# Fitting an antibody to an HdeA/HdeB family protein

A lone phenylalanine is the only aromatic residue in the site we are considering, a mostly helical, lysine-rich surface of an HdeA/HdeB family protein from unclassified Hyphomicrobiales. Our binder is an antibody Fv. All structures and binding outcomes here are computational predictions, and none has been measured.

Target: MNKVYVAAALALGLFAAGPASAQVVDMSTIKCEDFLKSSADDIGALLMWISGYYANEDDETTVDFGKMKENGIKIANYCKDNPTIGLLNATEKALGRDN

Starting design: VH: QVQLQESGPGLVKPSETLSLTCTVSGGSVSTAAYGWGWIRQPPGKGLEWIGSIYPAGFTDYNPSLKSRVTISVDTSKNQFSLKMNSMTAADTAVYYCARIDYIDPGPDHPITQDYFDYWGQGTLVTVSS VL: QSALTQPPSVSGAPGQRVAISCTGSSANIGADYSVHWYQQLPRTAPKLLIYGNNKRPSGVPDRFSGSQSGTSASLVITGLQPEDEADYFCQSYDSSLDALVFGTGTKVTVL

The two are predicted to dock like this:
């Protein structure tokens, strides 16, 4: 089983066209309501990118999938009540990273 | 209103694989807002959580069953499914599918806690030769 | 040894108050994991009755209430009615089992 998701693969899944259709996505434009309606593959790609974006340099070579699941649930819960908020803002609020 | 309905065989032979499907209506199985779970109840007995599937396809299984259980989603049919290998007479039970919701974590609540807000009607699975 | 233990049965006459305990441990209710309650009428599926210790979903009468203290939880039914005759299950998460766990179940009989 191969669950490797990279930030670039995250963007590709959102368009359903797959890797052959190269596109650029500004992650700051993704809203909570878009996240909630995304496919399982796209959600996984988004969570993988978020894990990397907020990772410490010491942790950049590892992925804790248990923590990623927990974080995904917290983000989705916040998003249910805040559908128009940006996904990155919701992530920071839900995970306590907006210090 | 979301509704769930189980479907699959009512009789399974020992050592064979159980395959059950839950059809979701009045909502989408693919939403990140909810999880989806399977629970069983042996006749006249209590409830046992089998496993759950969450946003992005993450799964959690009851450790007592984990080695023989797989839960998956089919978004094209708006369904999620249970496969359980190596069935025995001890697996005879009513099998329920359910939607999972969570306690709002808020800034001061780091723990998310699953509960089952809508249930299917249940389907009896008998394991017998 | 079940992670959440309930009395096997309780009974009351119409209009009376009954209480159902759900006894856990430091690995579940005592670790501040919420308790949820389900009603199962005869030969039917469970139905969510209480979530988050004390919250009622829409459509559940206010004569049903839940509470939690220490390692235990309680479901109280006031104004007991004949249609309340059912099995009741508590549910939580248990960190030592790494599993969602249901209580042993309580049959409520209306006399």
């Amino acid at each position: 089983m191969n669950k490797v998701y990279v930030a670039a693969a995250l963007a590709l899944g959102l368009f359903a066209a797959g890797p052959a259709s190269a596109q650029v996505v500004d992650m700051s434009t993704i809203k909570c309501e878009d996240f909630l309606k995304s496919s399982a593959d796209d959600i996984g790609a988004l969570l993988m990118w978020i894990s990397g974006y907020y990772a410490n340099e010491d942790d950049e070579t590892t992925v804790d999938f248990g923590k990623m699941k927990e974080n995904g649930i917290k983000i989705a819960n916040y998003c249910k009540d805040n559908p128009t908020i940006g996904l990155l803002n919701a992530t920071e609020k839900a995970l306590g990273r907006d210090n | 209103q979301v509704q769930l309905q189980e479907s699959g065989p009512g009789l399974v032979k020992p050592s064979e694989t159980l395959s059950l499907t839950c059809t979701v209506s009045g909502g989408s199985v693919s939403t990140a807002a909810y999880g989806w779970g399977w629970i069983r109840q042996p006749p006249g007995k209590g409830l046992e959580w089998i496993g759950s599937i969450y946003p992005a396809g993450f799964t959690d299984y009851n450790p007592s069953l984990k080695s023989r259980v797989t839960i998956s989603v089919d978004t094209s049919k708006n369904q999620f499914s249970l496969k359980m290998n190596s069935m025995t007479a001890a697996d005879t039970a009513v099998y329920y599918c359910a939607r999972i919701d969570y306690i709002d974590p808020g800034p001061d609540h780091p723990i998310t806690q699953d509960y089952f807000d809508y249930w299917g009607q249940g389907t009896l699975v008998t394991v017998s030769s | 040894q079940s992670a959440l233990t309930q009395p096997p049965s309780v009974s009351g006459a119409p209009g009376q108050r009954v209480a159902i305990s759900c006894t856990g441990s430091s690995a579940n209710i005592g670790a501040d994991y919420s308790v949820h309650w389900y009603q199962q009428l005869p030969r039917t599926a469970p139905k969510l009755l209480i979530y988050g210790n004390n919250k009622r979903p829409s459509g559940v009468p206010d004569r049903f209430s839940g509470s939690q203290s220490g390692t235990s939880a309680s479901l109280v039914i006031t104004g007991l009615q004949p249609e309340d005759e059912a099995d009741y299950f508590c549910q939580s998460y248990d960190s030592s089992l790494d599993a969602l766990v249901f209580g042993t179940g309580t049959k409520v009989t209306v006399l």

Binder residues carry H: for the heavy chain or L: for the light chain, and unprefixed residues belong to the target. Numbering runs sequentially along each chain and follows no antibody scheme. Each variant is built on, and compared with, the best design so far, which we call the reference.

## 1. H:A56D + H:G57P

Does H:A56D + H:G57P, in CDR-H2, loosen the binder's hold on the target?

Result: Yes, the predicted hold is greatly reduced, and the starting design remains the reference. H:Ala56 rests against Ile43, whereas the variant cannot be placed reliably. A charge beside that hydrophobic residue may be costly, or proline may distort the loop.

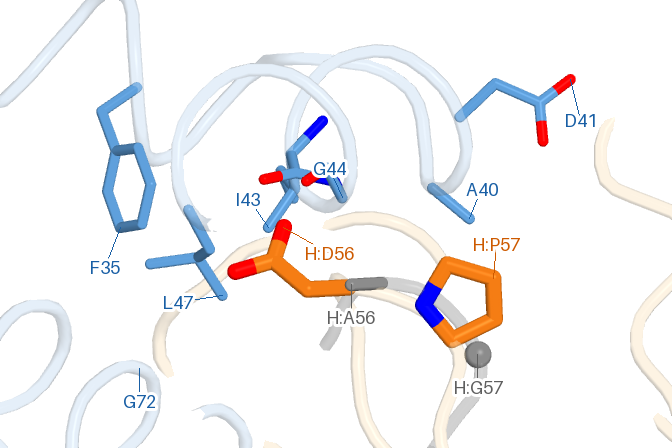
H:A56D + H:G57P overlaid on the reference pose near Ala40, Ile43 and Gly44, with old side chains gray, new ones orange and target residues blue. These views use one predicted model apiece and draw its polar contacts as dashes; the description keeps to bonds found in a majority of the models.

## 2. H:A33F + H:Y102G

Is there any binding penalty from H:A33F + H:Y102G?

Result: Yes, a large predicted penalty, so we keep neither change. In the reference, H:Ala33 of CDR-H1 touches Lys80 and hydrogen-bonds to it through the backbone, while H:Tyr102 of CDR-H3 covers Ile73 and Asn77. The variant has no dependable pose. Losing the tyrosine ring is a plausible cause, but the changes are not separated.

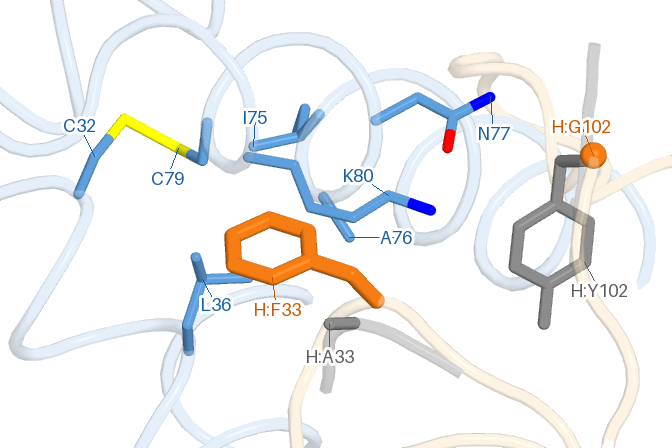
H:A33F + H:Y102G overlaid on the reference pose near Leu36, Asn77 and Lys80.

## 3. H:F58L

Does binding rise after H:F58L, in CDR-H2?

Result: No, predicted binding falls, and phenylalanine stays. H:Phe58 lies against Phe65, Met68 and Lys69, of which leucine keeps only Lys69. The smaller side chain apparently cannot span this patch, and a new contact between H:Ile111 and Glu70 does not compensate.

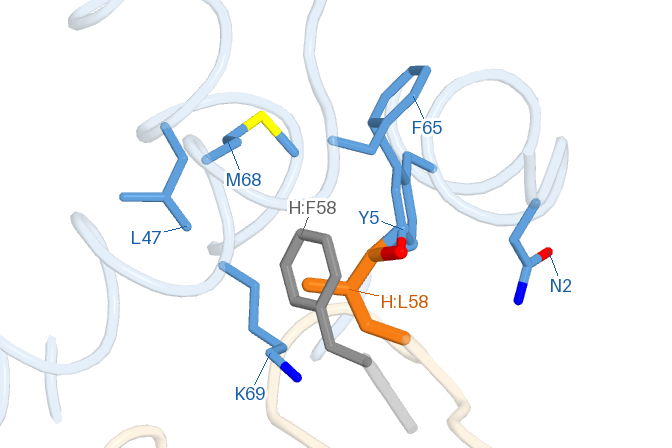
H:F58L beside Phe65, Met68 and Lys69.

## 4. H:A32L + H:P105W

What does H:A32L + H:P105W do to affinity?

Result: It lowers predicted affinity sharply, and the reference stands. H:Ala32 in CDR-H1 nestles among Phe35, Leu36 and Ile43, sharing a backbone hydrogen bond with Leu36, while H:Pro105 in CDR-H3 grazes Lys74. Either larger replacement might crowd the interface, but with no trustworthy pose we cannot say which.

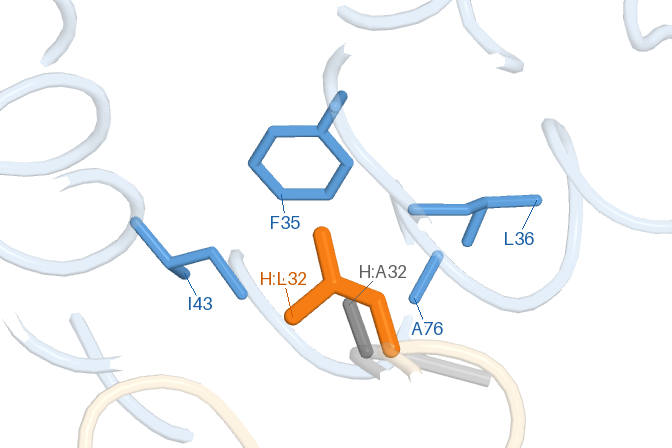
H:A32L overlaid on the reference pose near Phe35, Leu36 and Ile43.

## 5. H:F58D

Where does H:F58D belong: stronger binder, weaker binder or no change?

Result: A much weaker predicted binder, which we discard. The ring that meets Phe65, Met68 and Lys69 is gone, and no convincing arrangement emerges. Aspartate might seem a partner for the lysine, but it probably suits the two hydrophobic neighbors poorly.

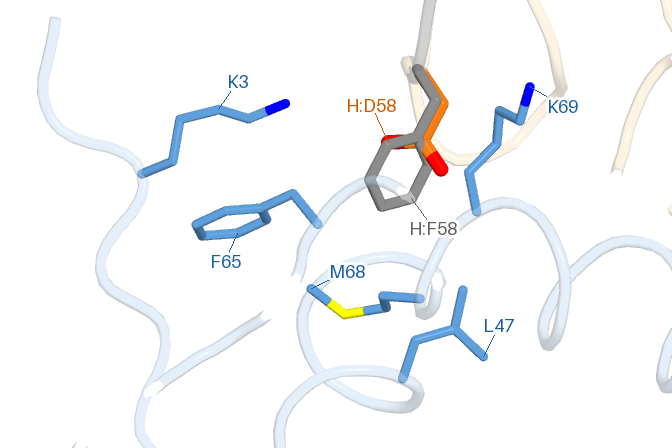
H:F58D overlaid on the reference pose near Phe65, Met68 and Lys69.

## 6. H:A33Y + H:I103V

Is H:A33Y + H:I103V a stronger binder than the reference, or a weaker one?

Result: A stronger predicted binder, and our new reference. Where alanine meets only Lys80, H:Tyr33 reaches along the helix to Ile73, Ala76 and Asn77. H:Val103 gives up isoleucine's faint touch on Asn77. H:Thr31 and H:Ala32 lose their hydrogen bonds to Leu36, and H:Ala32 leaves Ile43. The ring's broader coverage may outweigh these losses, though valine could also contribute.

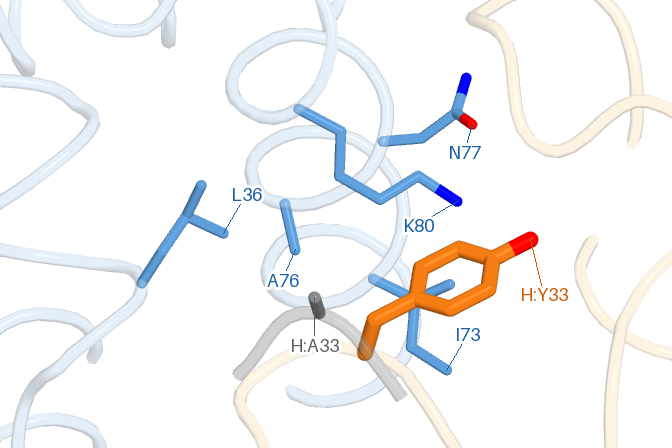
H:A33Y beside Ile73, Ala76, Asn77 and Lys80.

## 7. H:T112V + L:A31D

Does H:T112V + L:A31D reduce how well the binder holds on?

Result: No, the predicted hold becomes firmer, and both changes carry forward. In CDR-H3, H:Thr112 only brushes Glu70, while valine settles against it. Swapping a hydroxyl for a methyl may suit the carbon stem of that glutamate. L:Asp31 in CDR-L1, like the alanine before it, makes no lasting contact, although a longer-range electrostatic effect is possible.

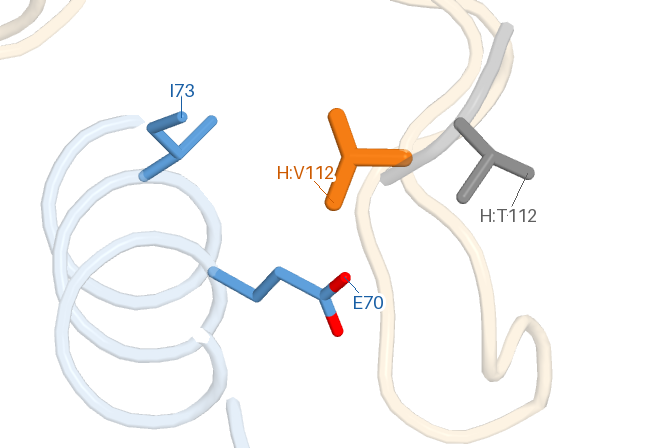
H:T112V beside Glu70 and Ile73.

## 8. H:A32Y + H:G57A

Does H:A32Y + H:G57A carry a binding penalty?

Result: Yes, a heavy predicted one, so both are dropped. H:Ala32 touches Phe35 and Leu36. Tyrosine leaves Phe35 but adds Lys37, Ser38, Ala40 and Ile43, hydrogen-bonding to the Ser38 backbone. H:Ala57 skims Ala40. Meanwhile H:Tyr33 loses Ile73, H:Pro105 loses Asn77 and H:Pro107 loses Ala94. The added bulk may unsettle the other loops, or CDR-H2 may need its flexible glycine.

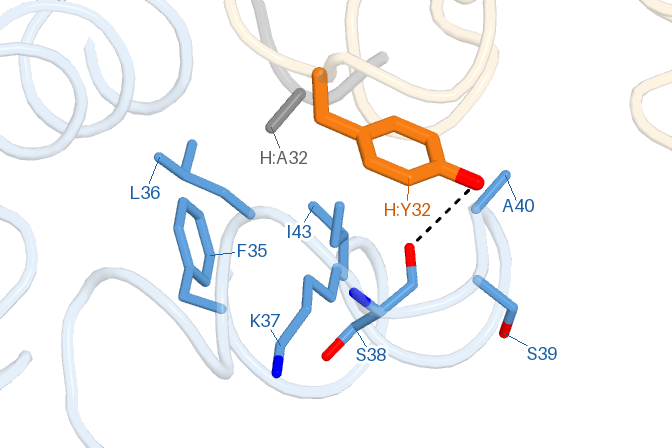
H:A32Y beside Leu36, Lys37, Ser38 and Ile43.

## 9. H:A56S + H:P107T

Does binding go up with H:A56S + H:P107T?

Result: No, predicted binding falls steeply, and we keep the reference. There, H:Ala56 meets Ile43, and H:Pro107 of CDR-H3 lies over Ala94, Leu95 and Gly96 at a helix end. Both changes bring hydroxyls to largely nonpolar contacts, but the variant's placement is too uncertain to reveal the cause.

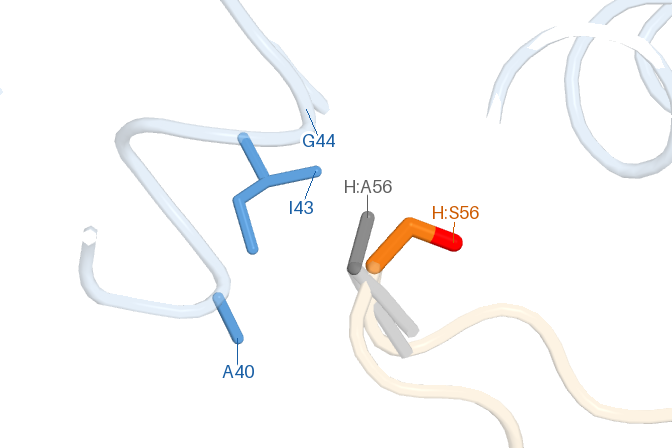
H:A56S overlaid on the reference pose near Ala40, Ile43 and Gly44.

## 10. H:P107R

How does H:P107R affect affinity?

Result: It lowers predicted affinity, so proline stays. Arginine keeps Gly96 and forms a salt bridge with Asp98, but abandons Ala94 and Leu95. H:Asp104 also pairs with Lys74, while H:Tyr33 loses Ile73 and H:Pro105 loses Asn77. These charge pairs, which must compete with water, seem not to repay the lost packing.

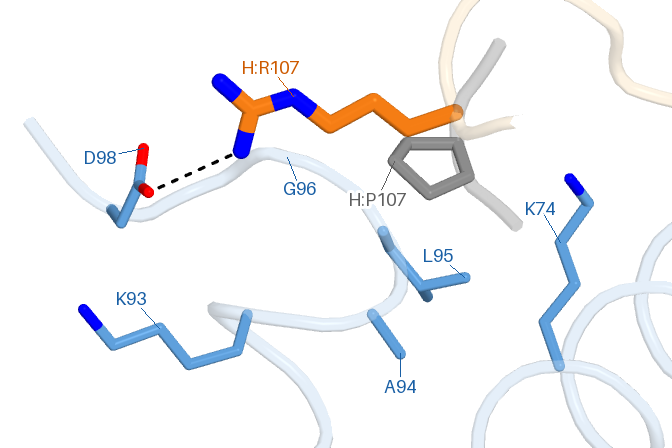
H:P107R beside Ala94, Leu95, Gly96 and Asp98.

## 11. H:Y33E + H:A56F

Which bin takes H:Y33E + H:A56F: stronger, weaker or unchanged?

Result: Far weaker by prediction, and the reference stands. H:Glu33 touches Leu36 and Lys80 but surrenders tyrosine's contacts with Ile73, Ala76 and Asn77. H:Phe56 keeps Ile43 and adds Leu47, yet the whole pose shifts. Removing one ring, or wedging in the other, could be responsible.

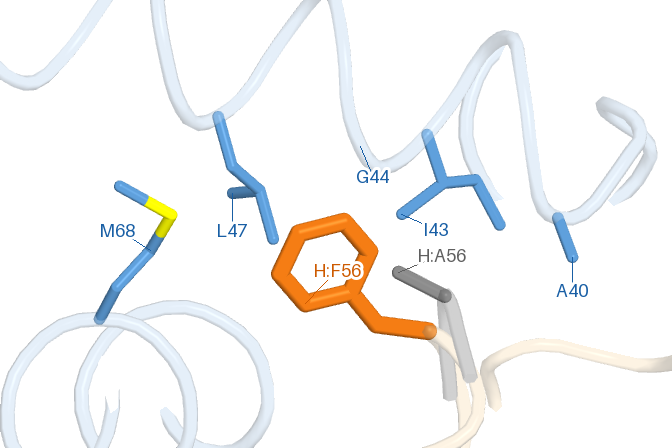
H:A56F beside Ile43, Gly44 and Leu47.

## 12. H:P55L

Which better describes H:P55L: stronger than the reference, or weaker?

Result: Far stronger by prediction, and it becomes the reference. H:Pro55 in CDR-H2 has no consistent contact, whereas leucine reaches Ile43, Leu47 and Gly72. It probably fills a hydrophobic hollow where the glycine leaves room. H:Pro105 and H:Val112 also engage Lys74, and the H:Val112 backbone hydrogen-bonds to Glu70, although H:Ala32 loses Leu36 and H:Tyr33 loses Ile73. Here a single change earns the credit.

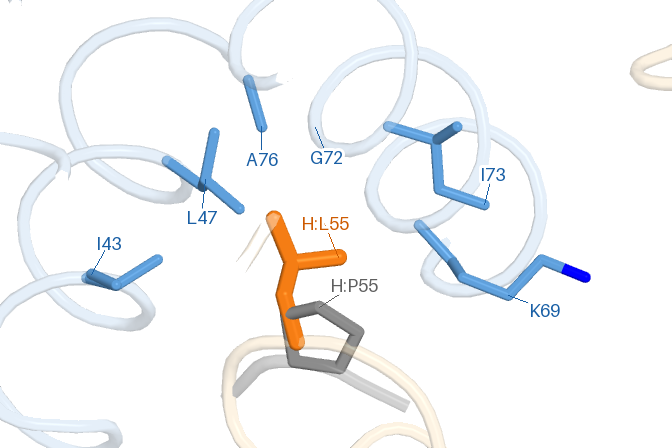
H:P55L beside Ile43, Leu47 and Gly72.

## 13. H:P107T + H:I111T

Does H:P107T + H:I111T, in CDR-H3, weaken the hold?

Result: No, the predicted hold is about the same, and we retain the reference. H:Thr107 keeps Leu95 and Gly96 but loses Ala94, while H:Thr111 meets Glu70 more fully than isoleucine does. H:Pro105 disengages as H:Asp104 forms a salt bridge with Lys74. Gains and losses appear to cancel.

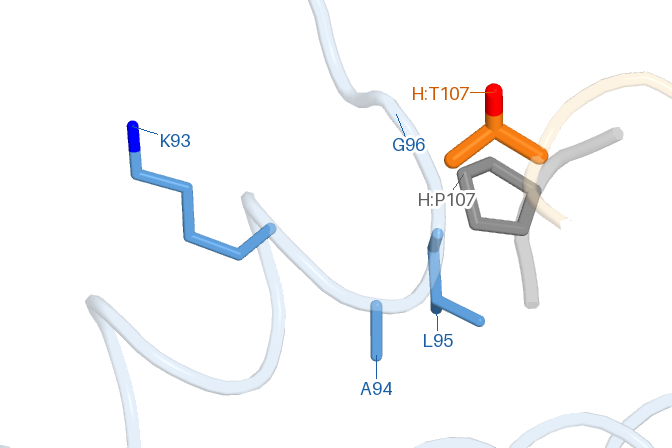
H:P107T beside Ala94, Leu95 and Gly96.

## 14. H:Y33W + H:P110W

Any binding penalty from H:Y33W + H:P110W?

Result: None is predicted, and no bonus either, so neither is adopted. H:Trp33 covers Leu36, Ala76, Asn77 and Lys80 just as tyrosine does, suggesting that either ring serves. In CDR-H3, H:Trp110 leans on Lys67 and Glu70, which proline only grazes, but packing lost by H:Pro105 and H:Pro107 may offset this.

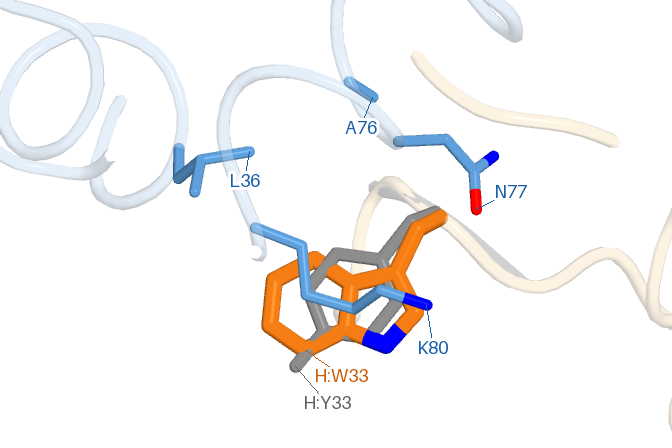
H:Y33W beside Leu36, Ala76, Asn77 and Lys80.

## 15. H:I111V

Does binding rise after H:I111V?

Result: No, predicted binding stays essentially flat, and the reference is unchanged. Isoleucine and valine both scarcely reach Glu70, so trimming a carbon presumably removes little that the target uses.

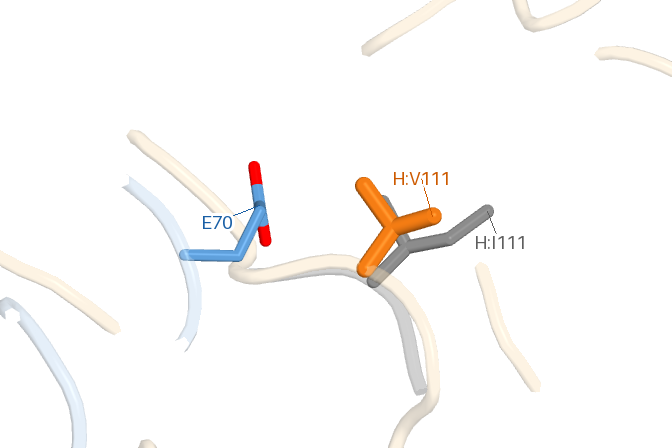
H:I111V beside Glu70.

## 16. H:A56S + H:V112M

What happens to affinity with H:A56S + H:V112M?

Result: Predicted affinity drops greatly, and we discard the pair. H:Ser56 trades contact with Ile43 for hydrogen bonds to the backbone of Ala40 and Gly44. H:Met112 retains Ile73 and Lys74 but loses both packing and the backbone hydrogen bond with Glu70. Burying a hydroxyl could be costly, as could fitting a longer side chain into valine's place.

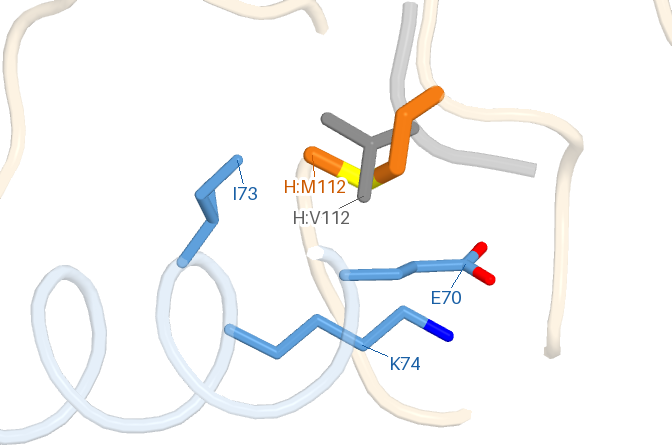
H:V112M beside Glu70, Ile73 and Lys74.

## 17. H:F58S

How would you sort H:F58S: stronger, weaker or no change?

Result: Much weaker by prediction, so phenylalanine remains. Serine keeps Lys69 but loses Phe65 and Met68, and H:Pro105 and H:Pro107 lose contacts too. Together with leucine and aspartate, this suggests that the patch needs a broad hydrophobic face.

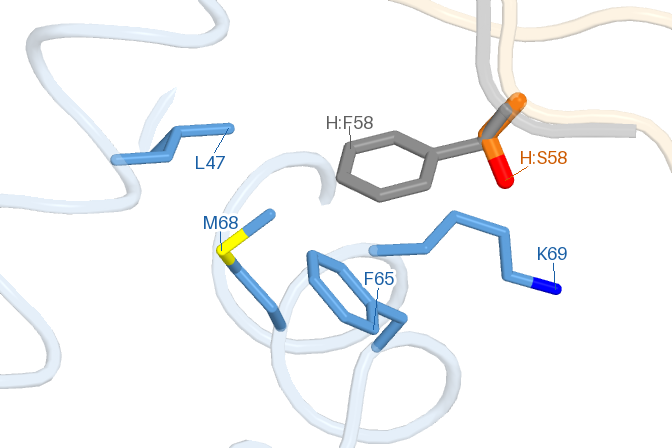
H:F58S beside Phe65, Met68 and Lys69.

## 18. H:Y102R

Is H:Y102R stronger than the reference, or weaker?

Result: A far weaker predicted binder, and tyrosine stays. Arginine still touches Ile73 and adds a salt bridge with Glu70, but H:Pro105 leaves Lys74 and Asn77, and H:Pro107 leaves Ala94. Similar losses accompany the neutral variant 14, so contacts alone do not explain the size of the drop. The ring may help shape CDR-H3.

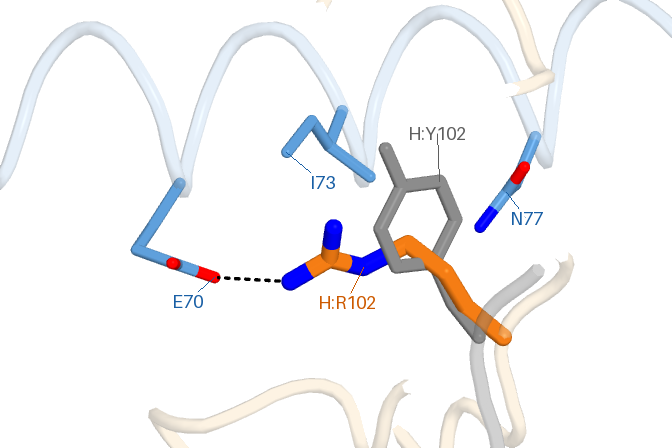
H:Y102R beside Glu70, Ile73 and Asn77.

## What does this target want?

The best design is variant 12, carrying H:A33Y + H:P55L + H:I103V + H:T112V + L:A31D. It is predicted to bind far better than the start, and its interface is modelled with confidence.

Final design: VH: QVQLQESGPGLVKPSETLSLTCTVSGGSVSTAYYGWGWIRQPPGKGLEWIGSIYLAGFTDYNPSLKSRVTISVDTSKNQFSLKMNSMTAADTAVYYCARIDYVDPGPDHPIVQDYFDYWGQGTLVTVSS VL: QSALTQPPSVSGAPGQRVAISCTGSSANIGDDYSVHWYQQLPRTAPKLLIYGNNKRPSGVPDRFSGSQSGTSASLVITGLQPEDEADYFCQSYDSSLDALVFGTGTKVTVL

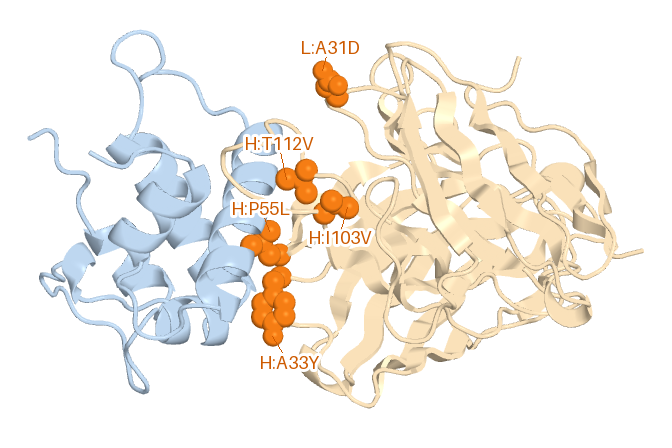
The final complex, with the target pale blue, the binder pale orange and side chains that differ from the start as orange spheres.

The predictions favor close hydrophobic packing by the heavy chain. The clearest cases are H:Leu55 against Ile43, Leu47 and Gly72, the ring of H:Phe58 against Phe65 and Met68, and H:Tyr102 against Ile73. Paired changes suggest, less firmly, an aromatic at H:33, a small nonpolar residue at H:56 and a compact valine at H:112. Proline suits H:107, although threonine is tolerated in one pairing. Around this core, H:Tyr54 meets Lys69 and Ile73, H:Asp60 pairs with Lys69, and the CDR-H3 backbone hydrogen-bonds to Glu70 and Lys74.

The predictions disfavor shrinking H:Phe58 or replacing H:Tyr102, and paired changes caution against bulk at H:32 and against replacing H:Gly57. They also discourage giving up a snug fit for a salt bridge: arginine finds an acidic partner at both H:102 and H:107, and each time predicted binding falls.